The target was the FAS1 domain of bovine transforming growth factor-beta-induced protein ig-h3: TNNIQQIIEIEDTFETLRAAVAASGLNTLLEGDGQYTLLAPTNEAFEKIPAETLNRILGDPEALRDLLNNHILKSAMCAEAIVAGLSLETLEGTTLEVGCSGDMLTINGKPIISNKDVLATNGVIHFIDELL

The starting binder was a 121-residue nanobody (VHH): QWQLVESGGGLVQAGGSLRLSCTASGFTFSIANLGWYRQTAGNEREWVAFIYSDGNTTYADSVEGRFTISRDNAKNTVYLQMNSLKPEDTAVYYCAAIGRPPGSRRYDFYWGQGTPVTVSS

Co-folded model of the target and the binder:
């Protein structure tokens, strides 16, 4: 029974994500007592960004915090609650649009990948292969 | 691994200056991004300044114009020149690095042990 922070620390696919979380200071939120949904970018998601661009973002903690807050929802949402047509509000205050691409649910047009509904003590993790 | 050792902290009067140093080992310094964070008791660490491998810098609004971050790749050292210090700058200052370990395509983040700074009025 791990919180979201503990899960991203032990998962091999989240190496870059946990560095970004530490640099932004969001690790304390993700280990806290709230209930959140983390749309967690995998290493593959970060690798789709040009290396020079990623390096710049990782050296800018305020930009990192804004980026990562755009991946966090203020409530725990299992995959069954995420339906096409919904608008979801992030911690950044932005709106994520749930849609479809073929048979797949999308967030802002980007598909959610296979490891849905990873449960944590303080929420739910969904894996994504693209940054939002 | 990566090791970061801070120095240069101490007690200074408001309006004064200090220069912090952070020496790094165990990685290729010239390609790493480095920064300074600070923490007061009972609070979260907050970002202060960052310097990229190409030399570009960014600063938190609270310190812009007063603090200058710089790096010396030949000495594997990053500096924080703190001018016009205020009592609210009192904190433990931490050096940090983000970069790739040798042989990795993924990024890691490392902290130093911290150096305390006290600014008295």
């Amino acid at each position: 029974t791990n919180n979201i922070q503990q899960i991203i620390e032990i998962e091999d696919t989240f190496e870059t994500l946990r560095a970004a979380v530490a640099a932004s200071g969001l690790n304390t939120l993700l280990e806290g007592d709230g209930q959140y949904t983390l749309l967690a970018p995998t290493n593959e998601a970060f690798e789709k960004i040009p290396a020079e661009t990623l390096n710049r973002i990782l050296g800018d903690p305020e930009a990192l915090r804004d980026l990562l807050n755009n991946h966090i929802l203020k409530s725990a949402m299992c995959a069954e609650a995420i339906v096409a047509g919904l608008s979801l509000e992030t911690l950044e205050g932005t709106t994520l649009e749930v849609g479809c691409s073929g048979d797949m649910l999308t967030i802002n047009g980007k598909p959610i990948i296979s490891n849905k509904d990873v449960l944590a003590t303080n929420g739910v993790i969904h894996f994504i292969d693209e940054l939002l | 691994q990566w090791q970061l050792v801070e120095s240069g902290g101490g007690l200074v009067q408001a309006g004064g200056s200090l220069r912090l140093s952070c020496t790094a080992s165990g990685f290729t310094f010239s390609i790493a991004n480095l920064g300074w964070y600070r923490q007061t008791a009972g609070n979260e660490r907050e970002w202060v300044a960052f310097i990229y491998s190409d030399g570009n810098t960014t600063y938190a609004d609270s310190v812009e114009g007063r603090f200058t971050i710089s790096r010396d790749n030949a000495k594997n050292t990053v500096y924080l020149q703190m001018n016009s210090l205020k009592p609210e700058d009192t904190a433990v200052y931490y050096c940090a690095a983000i970069g790739r370990p040798p042989g990795s395509r993924r990024y890691d983040f490392y902290w130093g042990q911290g150096t305390p700074v006290t600014v008295s009025s």

The site was mostly helical. On one stretch of the target, Ala19, Ala22 and Ala23 formed a nonpolar patch under binder Phe109, with the acidic target residues Glu15 and Glu47 paired to binder Arg106. On another, target Leu54 and Leu58 met CDR3, Asn55 met CDR1, and Arg56 and Gly59 met CDR2. The binder's framework also contributed, through Tyr37, Glu44 and Trp47.

All structures and outcomes were computed rather than measured, with each effect judged by comparing predicted interfaces. Numbering runs sequentially along each chain and follows no antibody scheme. Each variant was built on the current lead, initially the starting binder.

## Position 98, valine

Valine in place of Ile98 gave a predicted loss in target engagement. In the current lead, this CDR3 isoleucine rested against target Leu58. Valine is one carbon shorter and may have reached the leucine less well, although the variant could not be placed reliably enough to check.

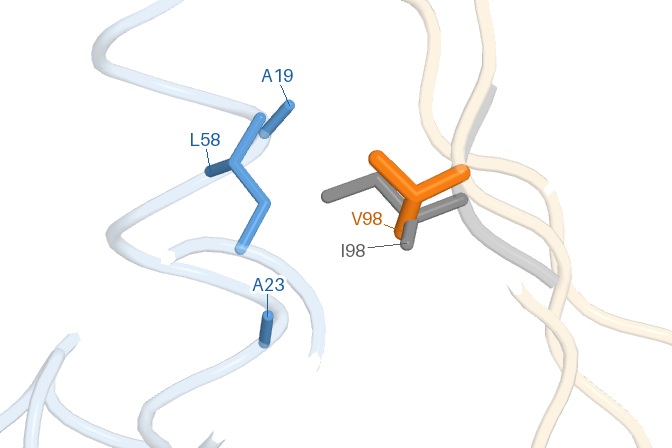
Valine (orange) in place of binder Ile98 (gray), with target Ala19, Ala23 and Leu58 in blue. Only one of the repeated predictions is pictured each time, with dashes for its possible hydrogen bonds; only those that persist from model to model count as bonds in the text.

## Position 58, asparagine

With asparagine in place of Thr58, predicted affinity rose sharply. The CDR2 threonine had only grazed target Gly59, and asparagine made similarly light contact with Gly59 and Asp60. Elsewhere, binder Arg105 gained a salt bridge to target Glu47. The local contacts hardly explained so large a gain, which may have reflected a shift in how the binder sat. This variant became the current lead.

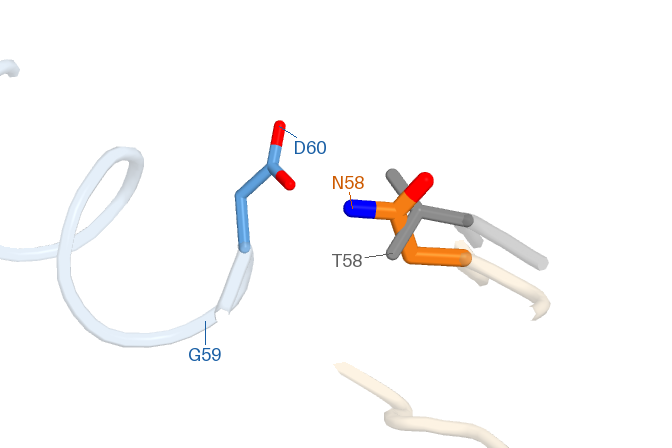
Asparagine in place of binder Thr58, beside target Gly59 and Asp60.

## Position 50, serine

Serine in place of Phe50 was predicted to leave binding about level with the current lead. The CDR2 ring had lain against target Gly59 and Pro61, whereas serine formed a hydrogen bond to the Gly59 backbone. The polar contact may have offset the lost packing. Phe50 was kept.

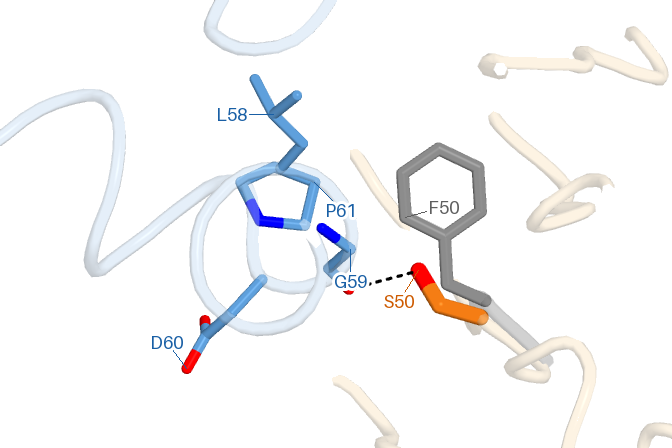
Serine in place of binder Phe50, with target Leu58, Gly59, Asp60 and Pro61.

## Position 98, lysine

The predicted result of lysine in place of Ile98 was a large loss of engagement. No dependable arrangement of the complex emerged. Isoleucine had offered target Leu58 a hydrocarbon surface, and a charged amine would probably be costly to bury there. Together with the valine result, this suggested that both size and nonpolar character mattered.

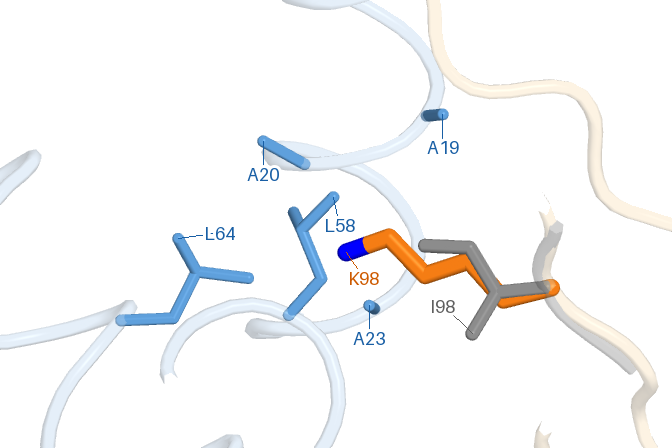
Lysine in place of binder Ile98, overlaid on the current lead's pose, with target Ala19, Ala20, Ala23, Leu58 and Leu64.

## Position 54, glycine

For glycine in place of Asp54, predicted affinity fell steeply. This CDR2 aspartate had no consistent contact with the target, and the variant's placement was uncertain, so contacts did not explain the result. Glycine allows a backbone more freedom and may have loosened the loop.

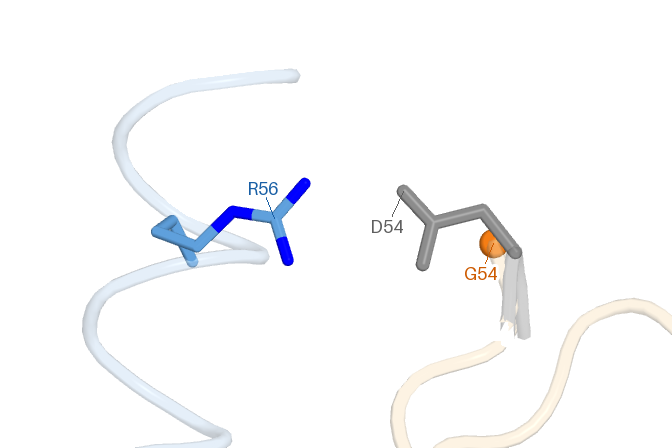
Glycine in place of binder Asp54, overlaid on the current lead's pose, with target Arg56.

## Position 107, arginine

Arginine in place of Tyr107 was predicted to make a much poorer binder than the current lead. The CDR3 tyrosine had nestled against target Thr16, Leu54 and Leu58, while its backbone formed a hydrogen bond to Thr16. The variant had no trustworthy modelled position. A flexible, charged side chain was probably a poor replacement for a ring covering leucines.

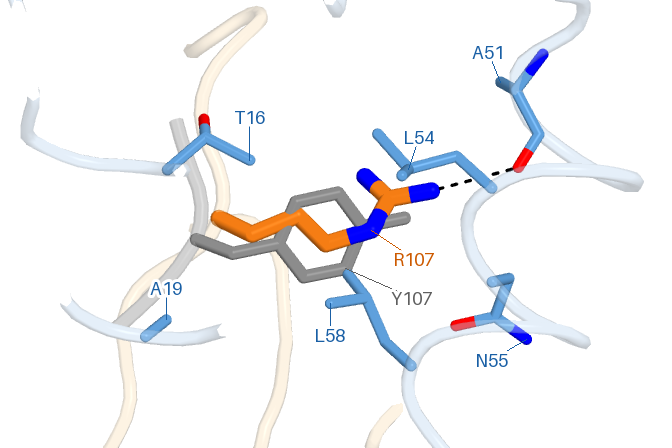
Arginine in place of binder Tyr107, among target residues including Thr16, Leu54 and Leu58.

## Positions 52, 56 and 108

Asparagine in place of Tyr52, isoleucine in place of Asn56 and proline in place of Asp108 together produced a large predicted loss of engagement. Binder Asn52 still met target Gly59, but lacked the tyrosine's contact with Arg56 and its hydrogen bonds to the backbones of both. Binder position 56 made no steady contact either way. Pro108 leaned on target Glu15, whereas the aspartate had skimmed Ala19.

The framework contacts also shifted. Binder Tyr37 moved its hydrogen bond from the backbone of target Ala23 to that of Ala22, and binder Glu44 lost its bond to target Thr28 and approached the like-charged Glu31. The loss could not be assigned to any one substitution, and none was kept.

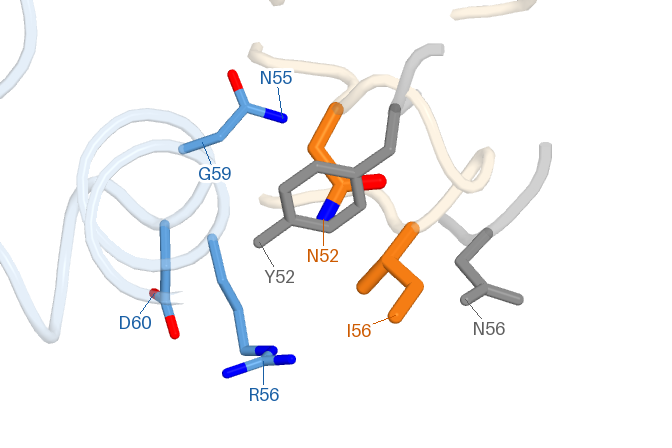
Asparagine in place of binder Tyr52 and isoleucine in place of binder Asn56, with target Asn55, Arg56, Gly59 and Asp60.

## Position 108, alanine

With alanine in place of Asp108, predicted affinity went up. Both side chains at this CDR3 position only brushed target Ala19, so no new contact accounted for the gain. Removing a negative charge beside a nonpolar patch may have made the interface easier to form. Ala108 joined Asn58 in the current lead.

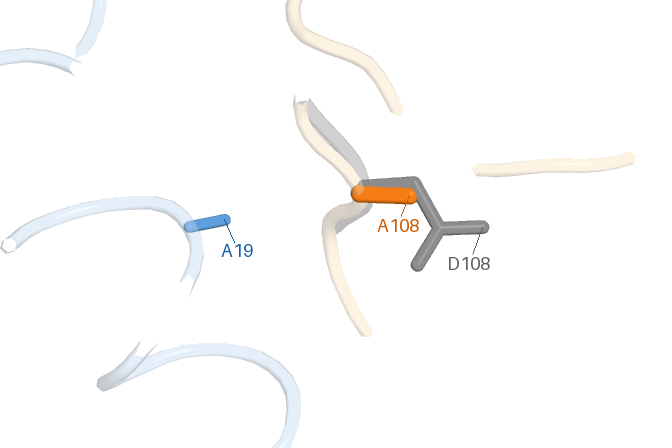
Alanine in place of binder Asp108, beside target Ala19.

## Position 52, tyrosine to phenylalanine

Phenylalanine in place of Tyr52 was predicted to weaken binding relative to the current lead. The ring still covered target Arg56 and Gly59, but the hydrogen bonds to their backbones disappeared with the hydroxyl. An aromatic ring here seemed to benefit from that polar anchor.

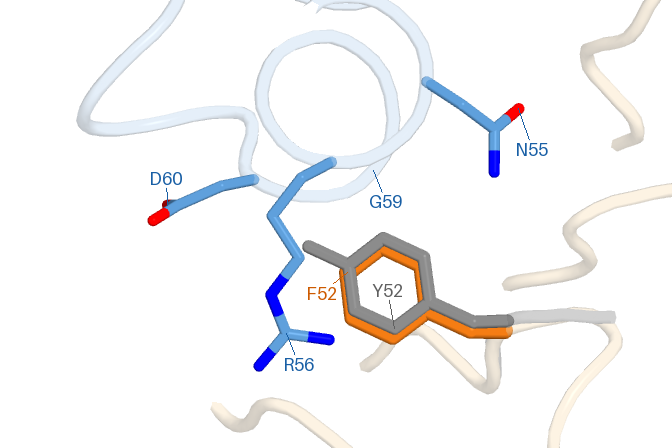
Phenylalanine in place of binder Tyr52, with target Asn55, Arg56, Gly59 and Asp60.

## Position 100, leucine

The computed effect of leucine in place of Arg100 was a loss of engagement. The CDR3 arginine had made glancing contact with target Ala51, and leucine made no lasting contact. So small a change explained little, though arginine may have supported the loop's shape or complemented the acidic part of the site.

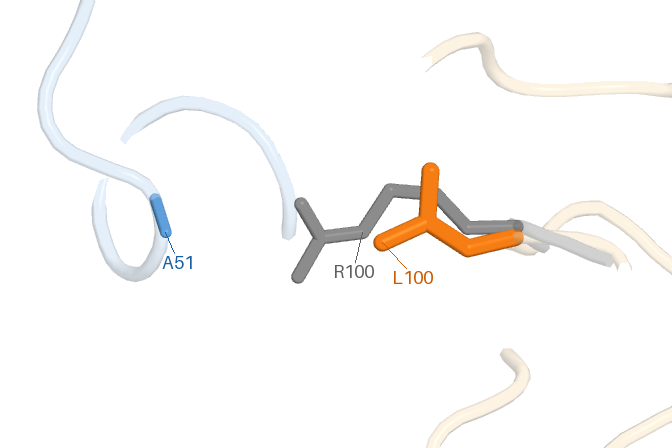
Leucine in place of binder Arg100, with target Ala51.

## Position 106, tyrosine

For tyrosine in place of Arg106, predicted affinity stayed about the same. Tyrosine preserved the packing against target Glu15 and Asn43 but gave up the salt bridges to Glu15 and Glu47. Those bridges may have offered little net benefit, as is common when water competes for the charges. Arg106 was kept.

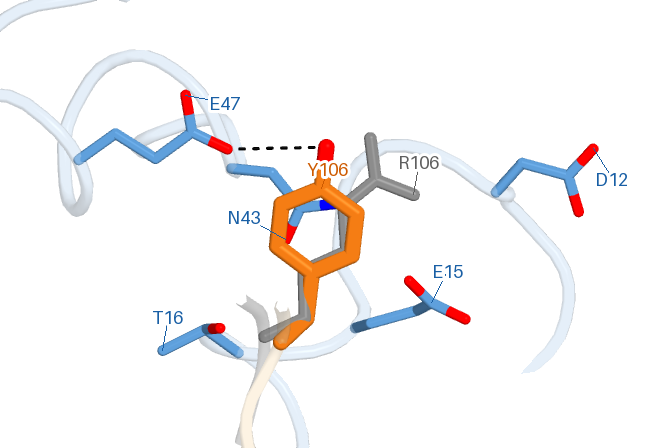
Tyrosine in place of binder Arg106, with target Asp12, Glu15, Thr16, Asn43 and Glu47.

## Position 109, serine

Serine in place of Phe109 was predicted to give a poorer binder than the current lead. Phenylalanine had spanned target Ala19, Ala22 and Ala23, while serine reached only Ala19. Binder Tyr37 also lost its hold on target Ala23, and binder Asn33 its hydrogen bond to the backbone of target Asn55. The small alanines probably needed a bulkier, nonpolar partner to cover them.

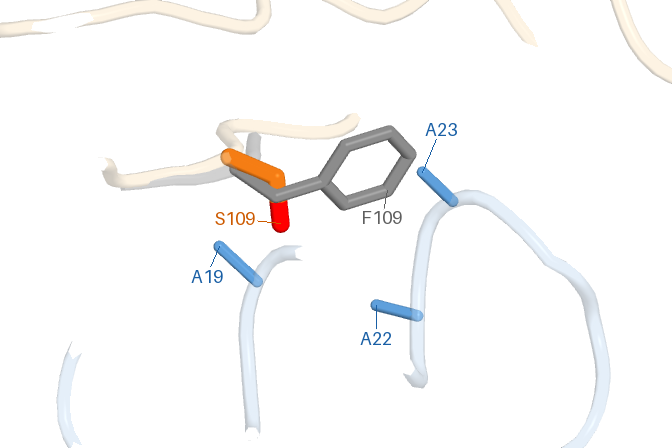
Serine in place of binder Phe109, with target Ala19, Ala22 and Ala23.

## Position 58, tyrosine

Tyrosine in place of Asn58 brought a large predicted loss of engagement. In the current lead, the asparagine by now formed a hydrogen bond to the backbone of target Gly59. The variant could not be positioned with confidence. A large ring may have been unable to fit there or reproduce the amide's bond.

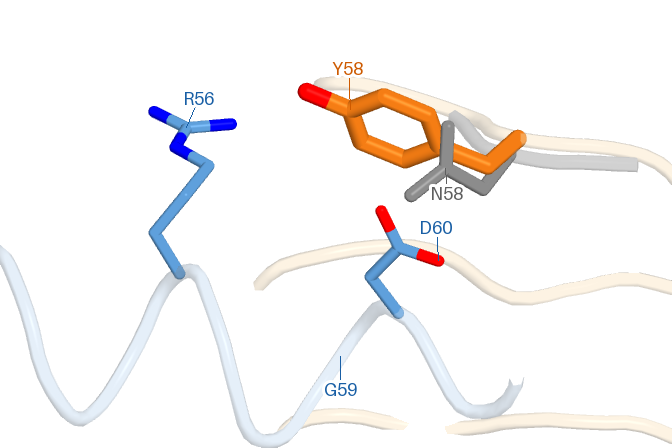
Tyrosine in place of binder Asn58, overlaid on the current lead's pose, with target Arg56, Gly59 and Asp60.

## Positions 52, 101 and 109

With leucine in place of each of Tyr52, Pro101 and Phe109, predicted affinity increased. Leu52 stayed against target Arg56 and Gly59 without the tyrosine's hydrogen bonds, and neighbouring binder Ser53 gained a hydrogen bond to target Asn55. Leu101 just reached target Glu15, where proline had made no steady contact. Leu109 covered the same alanine patch as phenylalanine, suggesting that a ring was not essential there. No single substitution could be credited, and all three passed into the current lead.

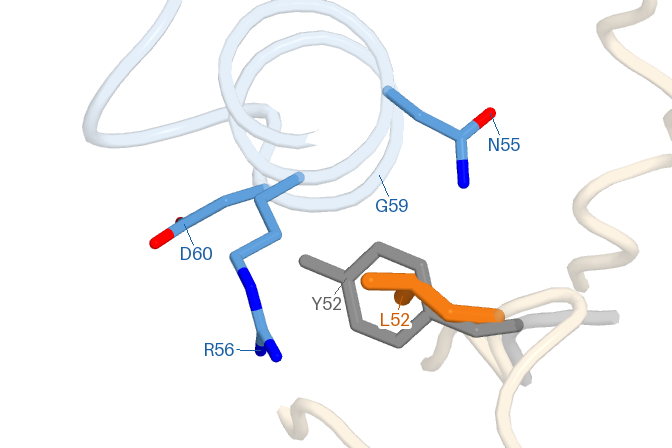
Leucine in place of binder Tyr52, with target Asn55, Arg56, Gly59 and Asp60.

## Position 52, leucine to phenylalanine

Phenylalanine in place of Leu52 was predicted to bind less well than the current lead. Contact with target Arg56 and Gly59 persisted, but target Asn55 lost its hydrogen bond with binder Ser53 and its backbone bond with binder Asn33. Binder Phe50 also parted from target Pro61. The ring may have disturbed its neighbours without offering tyrosine's hydrogen bonds in return.

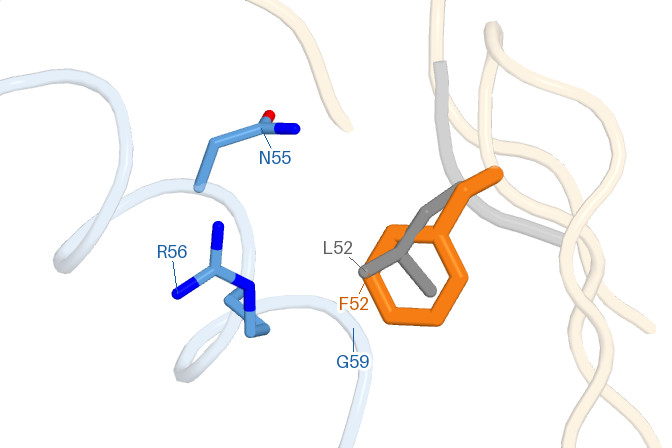
Phenylalanine in place of binder Leu52, with target Asn55, Arg56 and Gly59.

## Position 50, tyrosine

Tyrosine in place of Phe50 made essentially no difference to predicted engagement. Either ring sat against target Gly59 and Pro61, and the added hydroxyl found no hydrogen-bond partner on the target. Binder Leu101 settled more closely against target Glu15, without evident benefit. Phe50 was again kept.

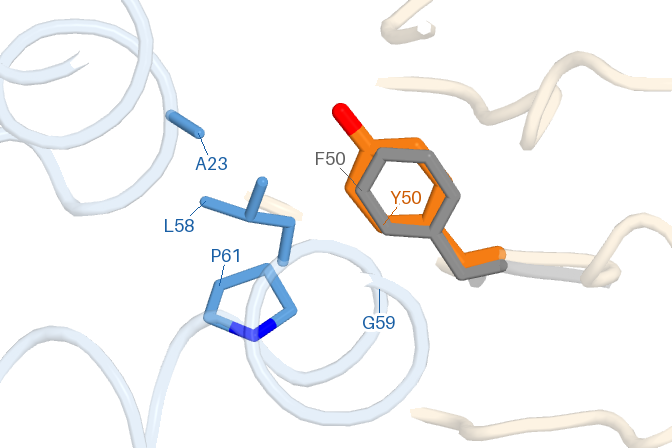
Tyrosine in place of binder Phe50, with target Ala23, Leu58, Gly59 and Pro61.

## Position 107, arginine on a later background

When arginine in place of Tyr107 was tried on the current lead, predicted affinity dropped sharply. Tyrosine had retained its contacts with target Thr16, Leu54 and Leu58, and the variant again yielded no reliable complex. The substitutions adopted in between had apparently not lessened the dependence on this side chain.

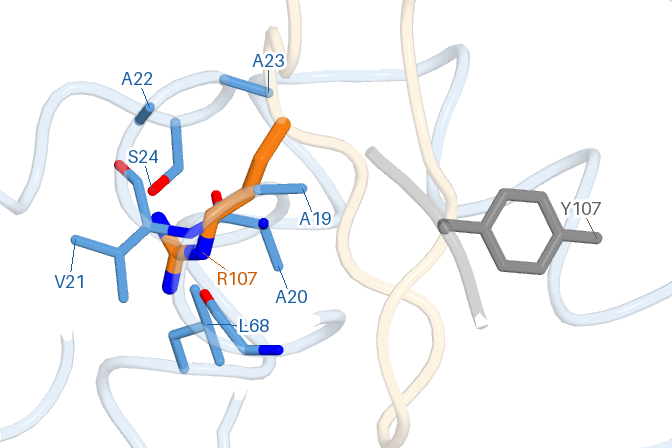
Arginine in place of binder Tyr107, overlaid on the current lead's pose, with target residues including Leu17, Ala19, Ala23 and Leu68.

## What the predictions favored

The best design overall was the variant with the three new leucines: QWQLVESGGGLVQAGGSLRLSCTASGFTFSIANLGWYRQTAGNEREWVAFILSDGNTNYADSVEGRFTISRDNAKNTVYLQMNSLKPEDTAVYYCAAIGRLPGSRRYALYWGQGTPVTVSS

It differed from the start by Leu52, Asn58, Leu101, Ala108 and Leu109. Its predicted binding was far better than the starting binder's, although confidence in the modelled interface was only moderate.

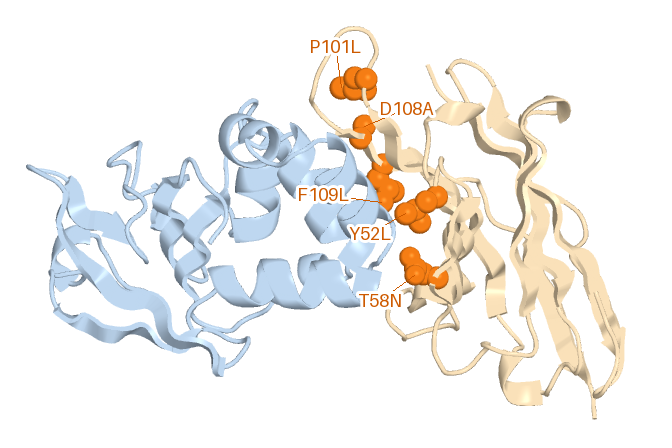
The whole final complex, with the target in pale blue, the binder in pale orange and the side chains that differ from the start as orange spheres.

In CDR3, the predictions favored nonpolar coverage of the target's helices. That meant tyrosine at binder position 107 against target Thr16, Leu54 and Leu58, isoleucine at 98 against Leu58, and leucine or phenylalanine at 109 over the alanine patch. Alanine was preferred to aspartate at 108.

In CDR2, they favored asparagine at 58, within hydrogen-bonding reach of the backbone of target Gly59. At 52, both tyrosine and leucine outperformed phenylalanine in their respective backgrounds. Binder Asn33 and Ser53 held target Asn55, while framework Tyr37, Glu44 and Trp47 met target Ala23, Thr28 and the Pro61–Glu62 pair respectively, though none of these binder positions was varied. Position 50 tolerated serine or tyrosine, and 106 in CDR3 tolerated tyrosine.

The predictions argued most strongly against a positive charge at binder position 98 or 107, a bulky ring at 58 and glycine at 54. They also disfavored valine at 98, serine at 109 and leucine at 100. Binder Asp54 and Arg100 appeared worth keeping even though they made little or no contact with the target.